The target is a TetR-like C-terminal domain-containing protein from Actinomycetes.

Target sequence: MRDSSIYRRWGTRENLIVEALLAYSEETLPPPDTGTLHGDLTAFAIELADYLATPLGGALARSMALISDSPEIEAARNTFWANRFSKIRPLITRAVDRGELPAGTDARQALELLIAPLHFRALLTRTPTTPADAHRLATLVTRALQTQDR

Starting binder: EPFSDEEIREAFEELIDFLKEVENGTLSDKEEIEEREQNFYAKFAEIRERNPGLASLADLFEFLLDEVLN

Co-folded model of the target and the binder:
């Protein structure tokens, strides 16, 4: 297979959406770096809850959840999440490096524990998440991650 | 002639900027909002025509516009 045929397979315009959405989410929801796991998870949960409560943030999240049976759209969605999780992964890996979490902590699973309840409320129950709720969630997730496999 | 990758990216950025302005109240003139909304629908139609492979993208842009302005 020649390089040009590989690029033809990769030349779908869905990548334009992925690039734009990644740039927007990185600008809007940068990974915090407060120096502690609890601080980072708290800051991120609050910012994510606020983002999801805006009309635009909610619409973008709905588009990622509801997009069609088109294989190209599904591939773009999967690429978006892979890249987004890569960008926020340091929240977990820095905590491991600081000794706050066990070596071998599954960073993606850890981050999903934080972000899934926020998306559930925003997309399914349509229930606002207050800063206090987000803080409580971050505290619970921090405790769960620090007590696993003791 | 198809729109370039950069022109499509710019159209998306313009849409996002517009929606942010409506959301935060920076743009509140109803007549101007309606005019710019119609211009975006015209742009989405033009994308479908000039870049037929990007119909799904134009649908996404339209979805975002509808969800925020409704």
């Amino acid at each position: 297979m020649r390089d040009s045929s590989i690029y033809r397979r990769w030349g779908t315009r869905e990548n334009l959406i992925v690039e734009a959405l990644l740039a927007y989410s990185e600008e809007t929801l940068p990974p915090p770096d407060t120096g502690t796991l609890h601080g980072d998870l708290t800051a991120f949960a609050i910012e994510l809850a606020d983002y999801l409560a805006t009309p635009l943030g909610g619409a973008l999240a709905r588009s990622m959840a509801l997009i069609s049976d088109s294989p190209e759209i599904e591939a773009a969605r999967n690429t978006f999440w892979a890249n987004r999780f890569s960008k926020i992964r340091p929240l977990i890996t820095r905590a491991v490096d600081r000794g706050e979490l066990p070596a071998g902590t599954d960073a993606r699973q850890a981050l999903e524990l934080l972000i899934a309840p926020l998306h559930f409320r925003a997309l399914l129950t349509r229930t606002p998440t207050t800063p206090a709720d987000a803080h409580r969630l971050a505290t619970l997730v921090t405790r769960a991650l620090q007590t696993q496999d003791r | 002639e198809p729109f370039s990758d950069e022109e499509i990216r710019e159209a998306f950025e313009e849409l996002i900027d517009f929606l942010k302005e409506v959301e935060n109240g920076t743009l509140s003139d109803k007549e101007e909002i309606e005019e710019r909304e119609q211009n975006f629908y015209a742009k989405f139609a033009e994308i479908r025509e000039r870049n037929p492979g990007l119909a799904s993208l134009a649908d996404l842009f339209e979805f975002l516009l509808d969800e925020v302005l409704n």

All structures and outcomes here are computed predictions, not experimental measurements.

Step 1 makes the mutation F12Y in the binder's first helix, and the design is predicted to bind far better. The ring still rests against target A20, but tyrosine also hydrogen-bonds to that residue's backbone, which may fix the helix more firmly in place. Binder K20 and L60 gain contacts with target Y24 and L21, respectively, while binder E23 stops packing against target L56. This design becomes the reference, the running best on which further mutations are made.

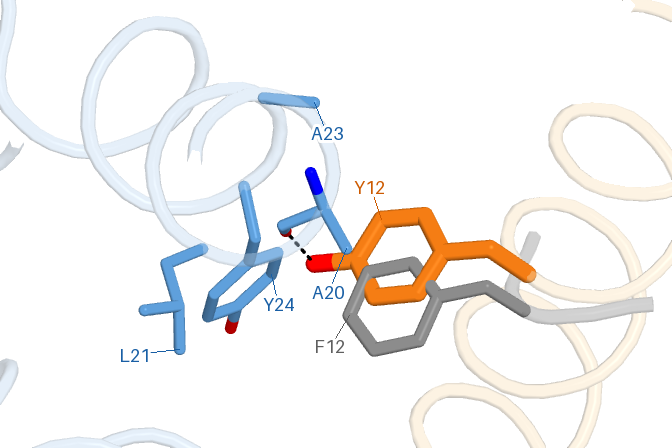
F12Y near target A20, L21 and Y24, with the old side chain in gray, the new one in orange and target residues in blue. These views use one predicted model apiece and draw its polar contacts as dashes; only those that persist from model to model count as bonds in the text.

Step 2 combines Y12L and I16R in helix 1 with L57M and F61Y in helix 3. The modelled interface deteriorates sharply, and the binder cannot be placed reliably, so only the old contacts offer clues. Leucine cannot make the tyrosine's hydrogen bond, and arginine puts a charge where isoleucine lay against target Y24 and L56. Either could hurt, but the four mutations are not separated.

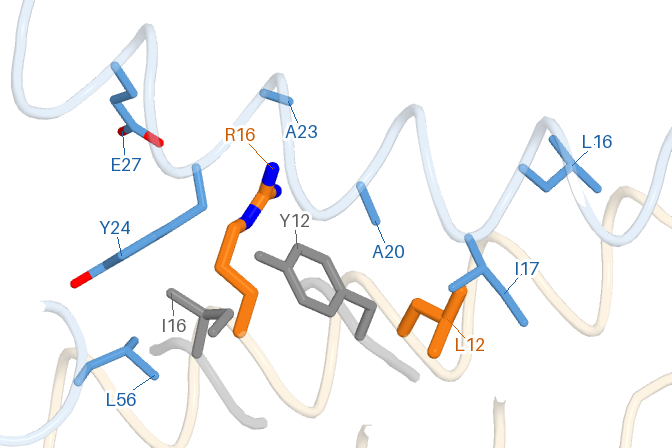
Y12L and I16R, with target A20, Y24 and L56.

In step 3, E23Q in helix 1 improves the modelled interface. Like glutamate, glutamine touches target P55 and hydrogen-bonds to the backbone of target L56, and it adds a hydrogen bond to target Y24. A neutral amide can both donate and accept hydrogen bonds, which probably suits this spot. Q23 joins Y12 in the reference.

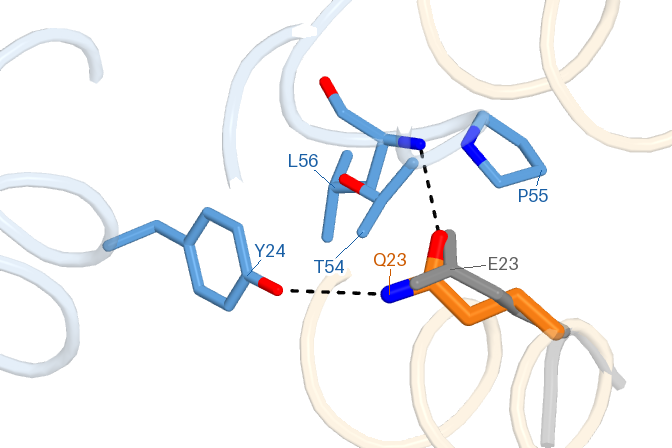
E23Q beside target Y24, P55 and L56.

Step 4 changes the same position with Q23F, which is predicted to bind far worse. No dependable bound arrangement emerges. Phenylalanine is bulkier and its side chain cannot hydrogen-bond to target Y24 or the L56 backbone, so the site seems to need a polar group. The reference keeps glutamine.

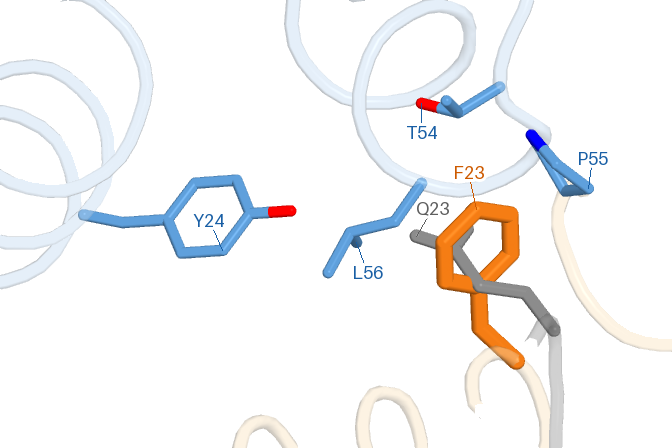
Q23F beside target Y24, P55 and L56.

Step 5 puts L54Q in the loop before helix 3, and predicted binding hardly moves. Leucine touches target R13 and L16, whereas glutamine touches only R13. The lost contact apparently contributes little, and the reference stays as it is.

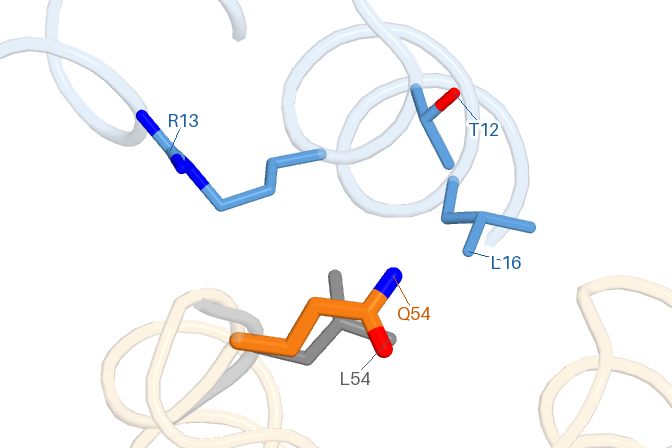
L54Q near target T12, R13 and L16.

Step 6 brings together D5Q and R9H in helix 1, G53Y in the loop and L57F in helix 3. The result is predicted to bind much worse. Histidine lies against target L16 and A20 but gives up arginine's salt bridge to target E19. Binder Y53 only grazes target W10 and E72, and glycine's backbone hydrogen bond to target R13 is gone. These losses may outweigh the gains, which include a hydrogen bond from binder Q5 to the target R13 backbone and the reach of binder F57 to target E72, I73 and A76. The set is dropped.

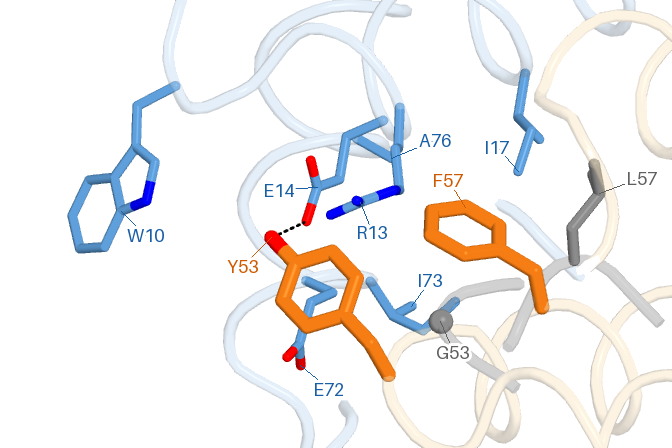
L57F and G53Y among target W10, R13, I17, E72 and I73.

Step 7 introduces E13F in helix 1, G53D in the loop, and L57F and L64I in helix 3. The modelled interface improves greatly. Where glutamate had no steady partner, binder F13 packs against target E19 and A20, and it removes a negative charge from the vicinity of E19. Binder D53 replaces the backbone hydrogen bond to target R13 with a salt bridge. Binder F57 spans target R13, I17, E72 and I73, where leucine met L16 and I17. Binder I64 stays on target L60 and trades target A59 for S63.

Meanwhile, binder Y12 shifts to target I17 and loses its hydrogen bond to A20, so that bond is not essential here. Broader packing and better charge matching plausibly explain the gain, but no single mutation can take the credit, and L57F was also in the previous, unfavorable set. All four enter the reference.

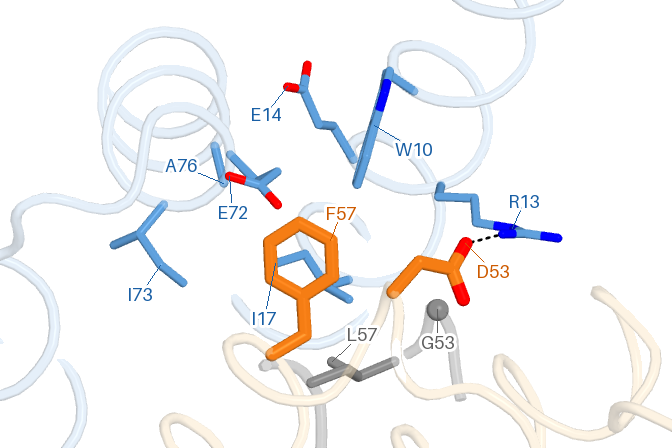
L57F and G53D among target R13, I17, E72 and I73.

With L19V and K20E in helix 1 and F61G and E67R in helix 3, step 8 is predicted to bind far worse. The complex is too uncertain to read new contacts from. In the reference, binder K20 and E67 form salt bridges with target E27 and R62, so both reversals could turn attraction into repulsion. Valine also shortens the side chain facing target L56, and glycine removes the ring covering target I17, A20 and L21 while possibly loosening the helix. None is kept.

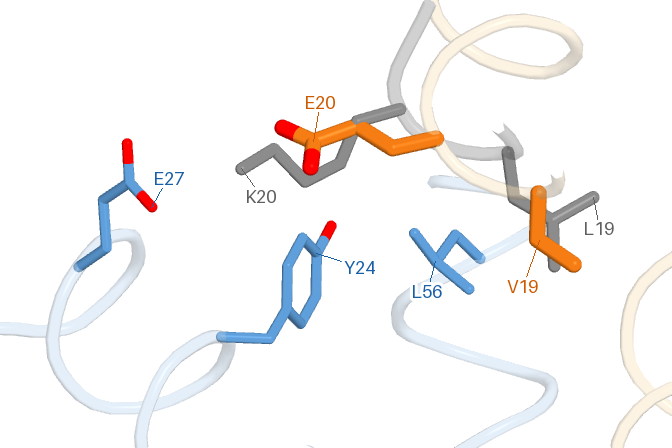
K20E and L19V, with target Y24, E27 and L56.

Step 9 tries K20L alone, and the modelled interface deteriorates. Leucine preserves the packing against target Y24 and L56 but cannot form the salt bridge to E27. That suggests lysine's charge matters as well as its hydrocarbon stem, and K20 stays.

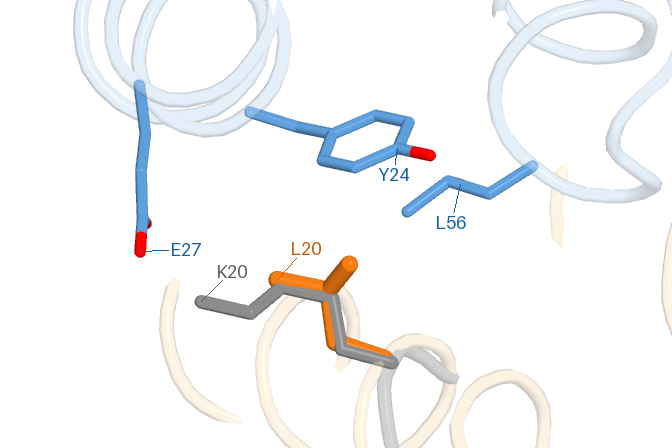
K20L next to target Y24, E27 and L56.

Step 10, L60A in helix 3, is predicted to bind worse. Leucine sits against target S63 and I73, while alanine just brushes I73. Binder I16 and K20 also lose touch with target L56, so the missing bulk may affect how the whole binder sits. Leucine is retained.

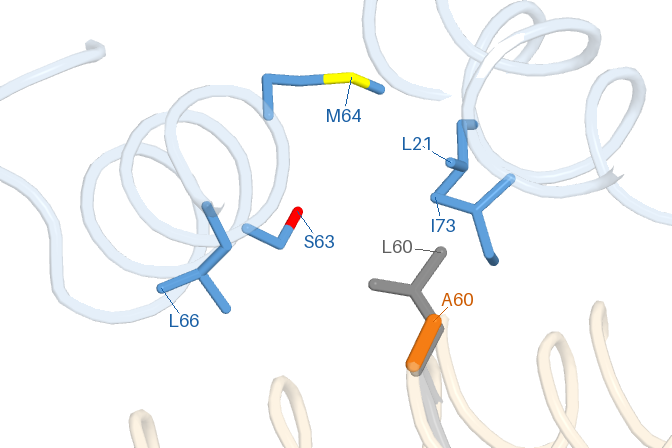
Binder L60A near target S63, M64 and I73.

Step 11 makes the neighboring mutation F61M, leaving the modelled interface about as good as before. Methionine keeps the contact with target I17 but not those with A20 and L21, and binder F57 picks up target A76. A flexible hydrophobic side chain seems an adequate substitute, though the reference keeps F61.

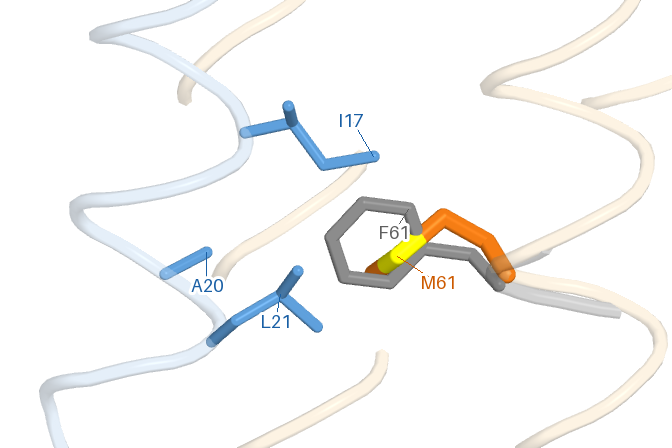
F61M facing target I17, A20 and L21.

Step 12 applies Q23E in helix 1, L54M in the loop, and F57L and L60R in helix 3. The modelled interface deteriorates badly. The two reversions cost the hydrogen bond to target Y24 and the ring's contacts with target R13, E72 and I73, while methionine still touches R13. Binder R60 hydrogen-bonds to the backbone of target S63, but brings a charge beside the hydrophobic L66 and I73. The damage may well be shared, and the reference is unchanged.

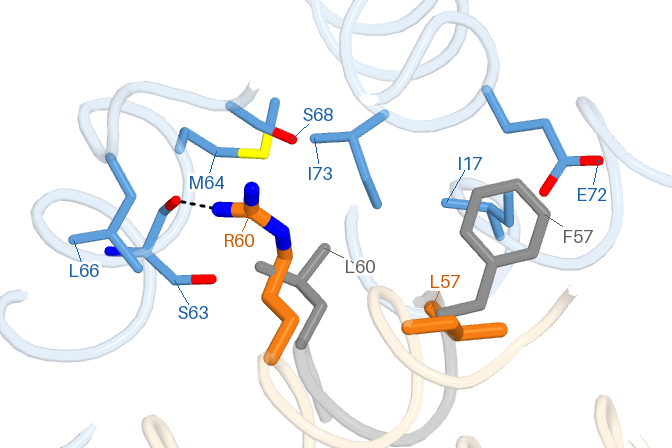
L60R and F57L among target I17, S63, L66 and I73.

In step 13, S28T in the loop after helix 1 makes no real difference to predicted binding. Neither side chain has a steady contact with the target, which probably explains why. Serine remains.

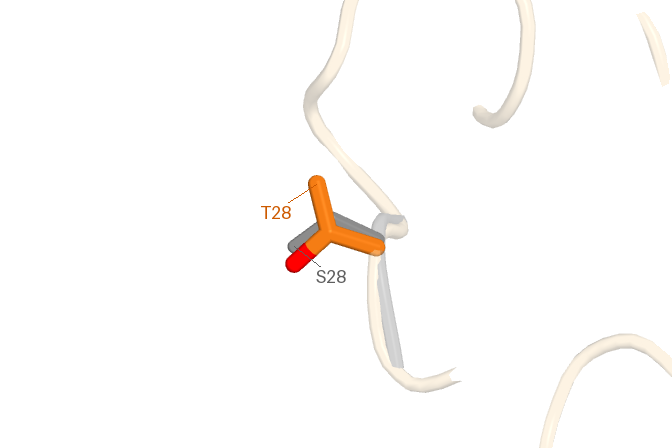
S28T, with no target residue close enough to draw.

Step 14 makes E14D in the binder's first helix, and the design is predicted to bind about equally well. The side chain shortens and keeps its charge, with no lasting target contact in either form. It is not carried forward.

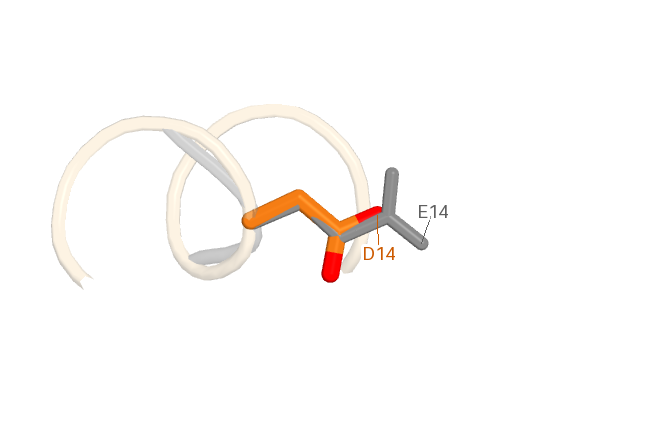
Binder E14D, with no target residue near enough to show.

Step 15 groups F13K and Q23N in helix 1 with S56E and F61M in helix 3. The modelled interface holds roughly level. Asparagine keeps the hydrogen bonds to target Y24 and the L56 backbone, consistent with a preference for an amide. Lysine loses the ring's packing on target E19 and A20, and methionine again touches only target I17. Binder E56 gains a hydrogen bond to target S70 but approaches the like-charged E72. These effects may cancel or each be small, and the reference stands.

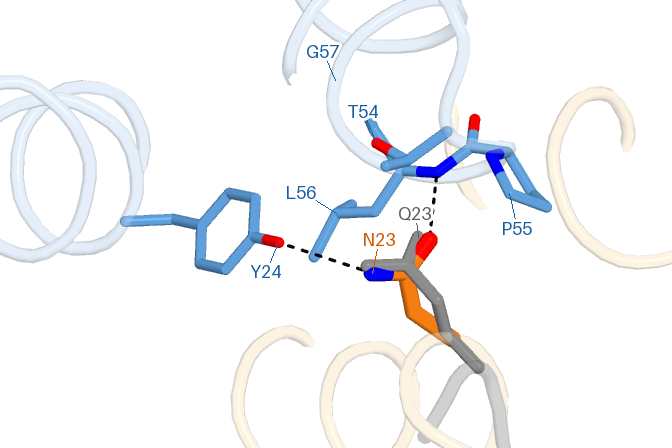
Q23N beside target Y24, P55 and L56.

Step 16 combines S28T in the loop, A42D in helix 2, and S56P and F61M in helix 3, with essentially no change in predicted binding. Binder positions 28 and 42 have no steady target contacts before or after, and methionine makes the same reduced contact as earlier. Proline keeps serine's contact with target I73 and adds S70. It is probably tolerated because it lies near the start of the helix. These mutations are not adopted.

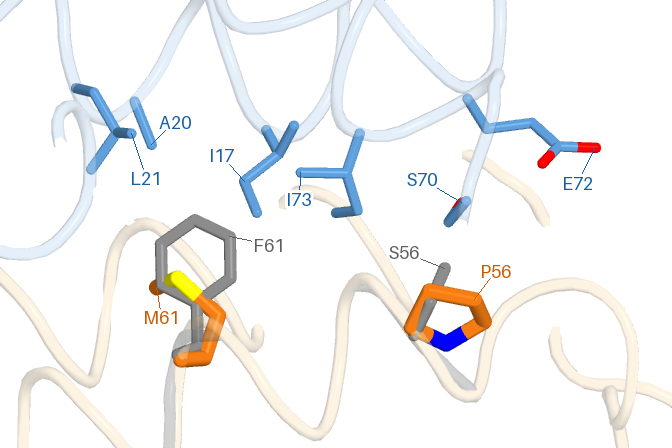
S56P and F61M, with target I17, A20, L21, S70 and I73.

The best design overall is the one from step 7, carrying Y12, F13, Q23, D53, F57 and I64. It is predicted to bind far better than the starting binder, and its interface is modelled with confidence.

Final binder: EPFSDEEIREAYFELIDFLKEVQNGTLSDKEEIEEREQNFYAKFAEIRERNPDLASFADLFEFILDEVLN

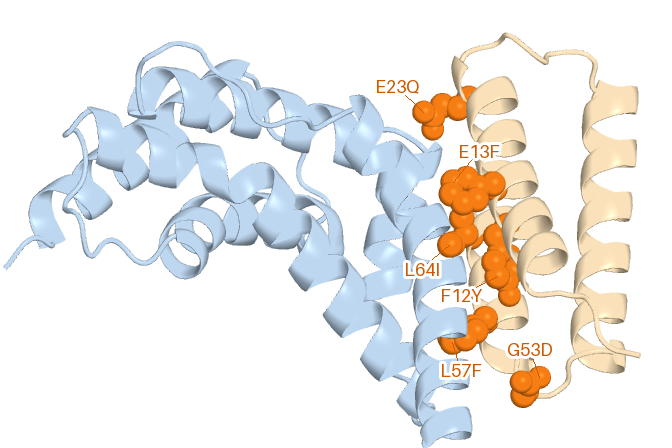
The final complex, with the target in pale blue, the binder in pale orange and side chains that differ from the start as orange spheres.

For this target, the predictions favor a broad hydrophobic face on binder helices 1 and 3. On helix 1, Y12, F13, I16 and L19 cover target I17, A20 and L56, with tyrosine preferred to phenylalanine at 12 when tested alone. On helix 3, F57, L60, F61, F63, I64 and V68 cover target I17, L21, I73 and much of the stretch from P55 to L66. Binder position 60 does better with leucine's bulk than with alanine, while 61 accepts methionine and the ring at 13 appears replaceable in at least one combination.

Around that face, the predictions favor an amide at binder position 23 for target Y24 and the L56 backbone, and a positive charge at binder position 20 for target E27. Binder R9, D53 and E67 pair with target E19, R13 and R62, respectively, although none was tested alone. The changes to avoid are an aromatic ring at 23, loss of the charge at 20 and loss of bulk at 60. Judging only from combined mutations, it also looks unwise to reverse the salt-bridging charges or to put arginine at hydrophobic binder positions 16 and 60.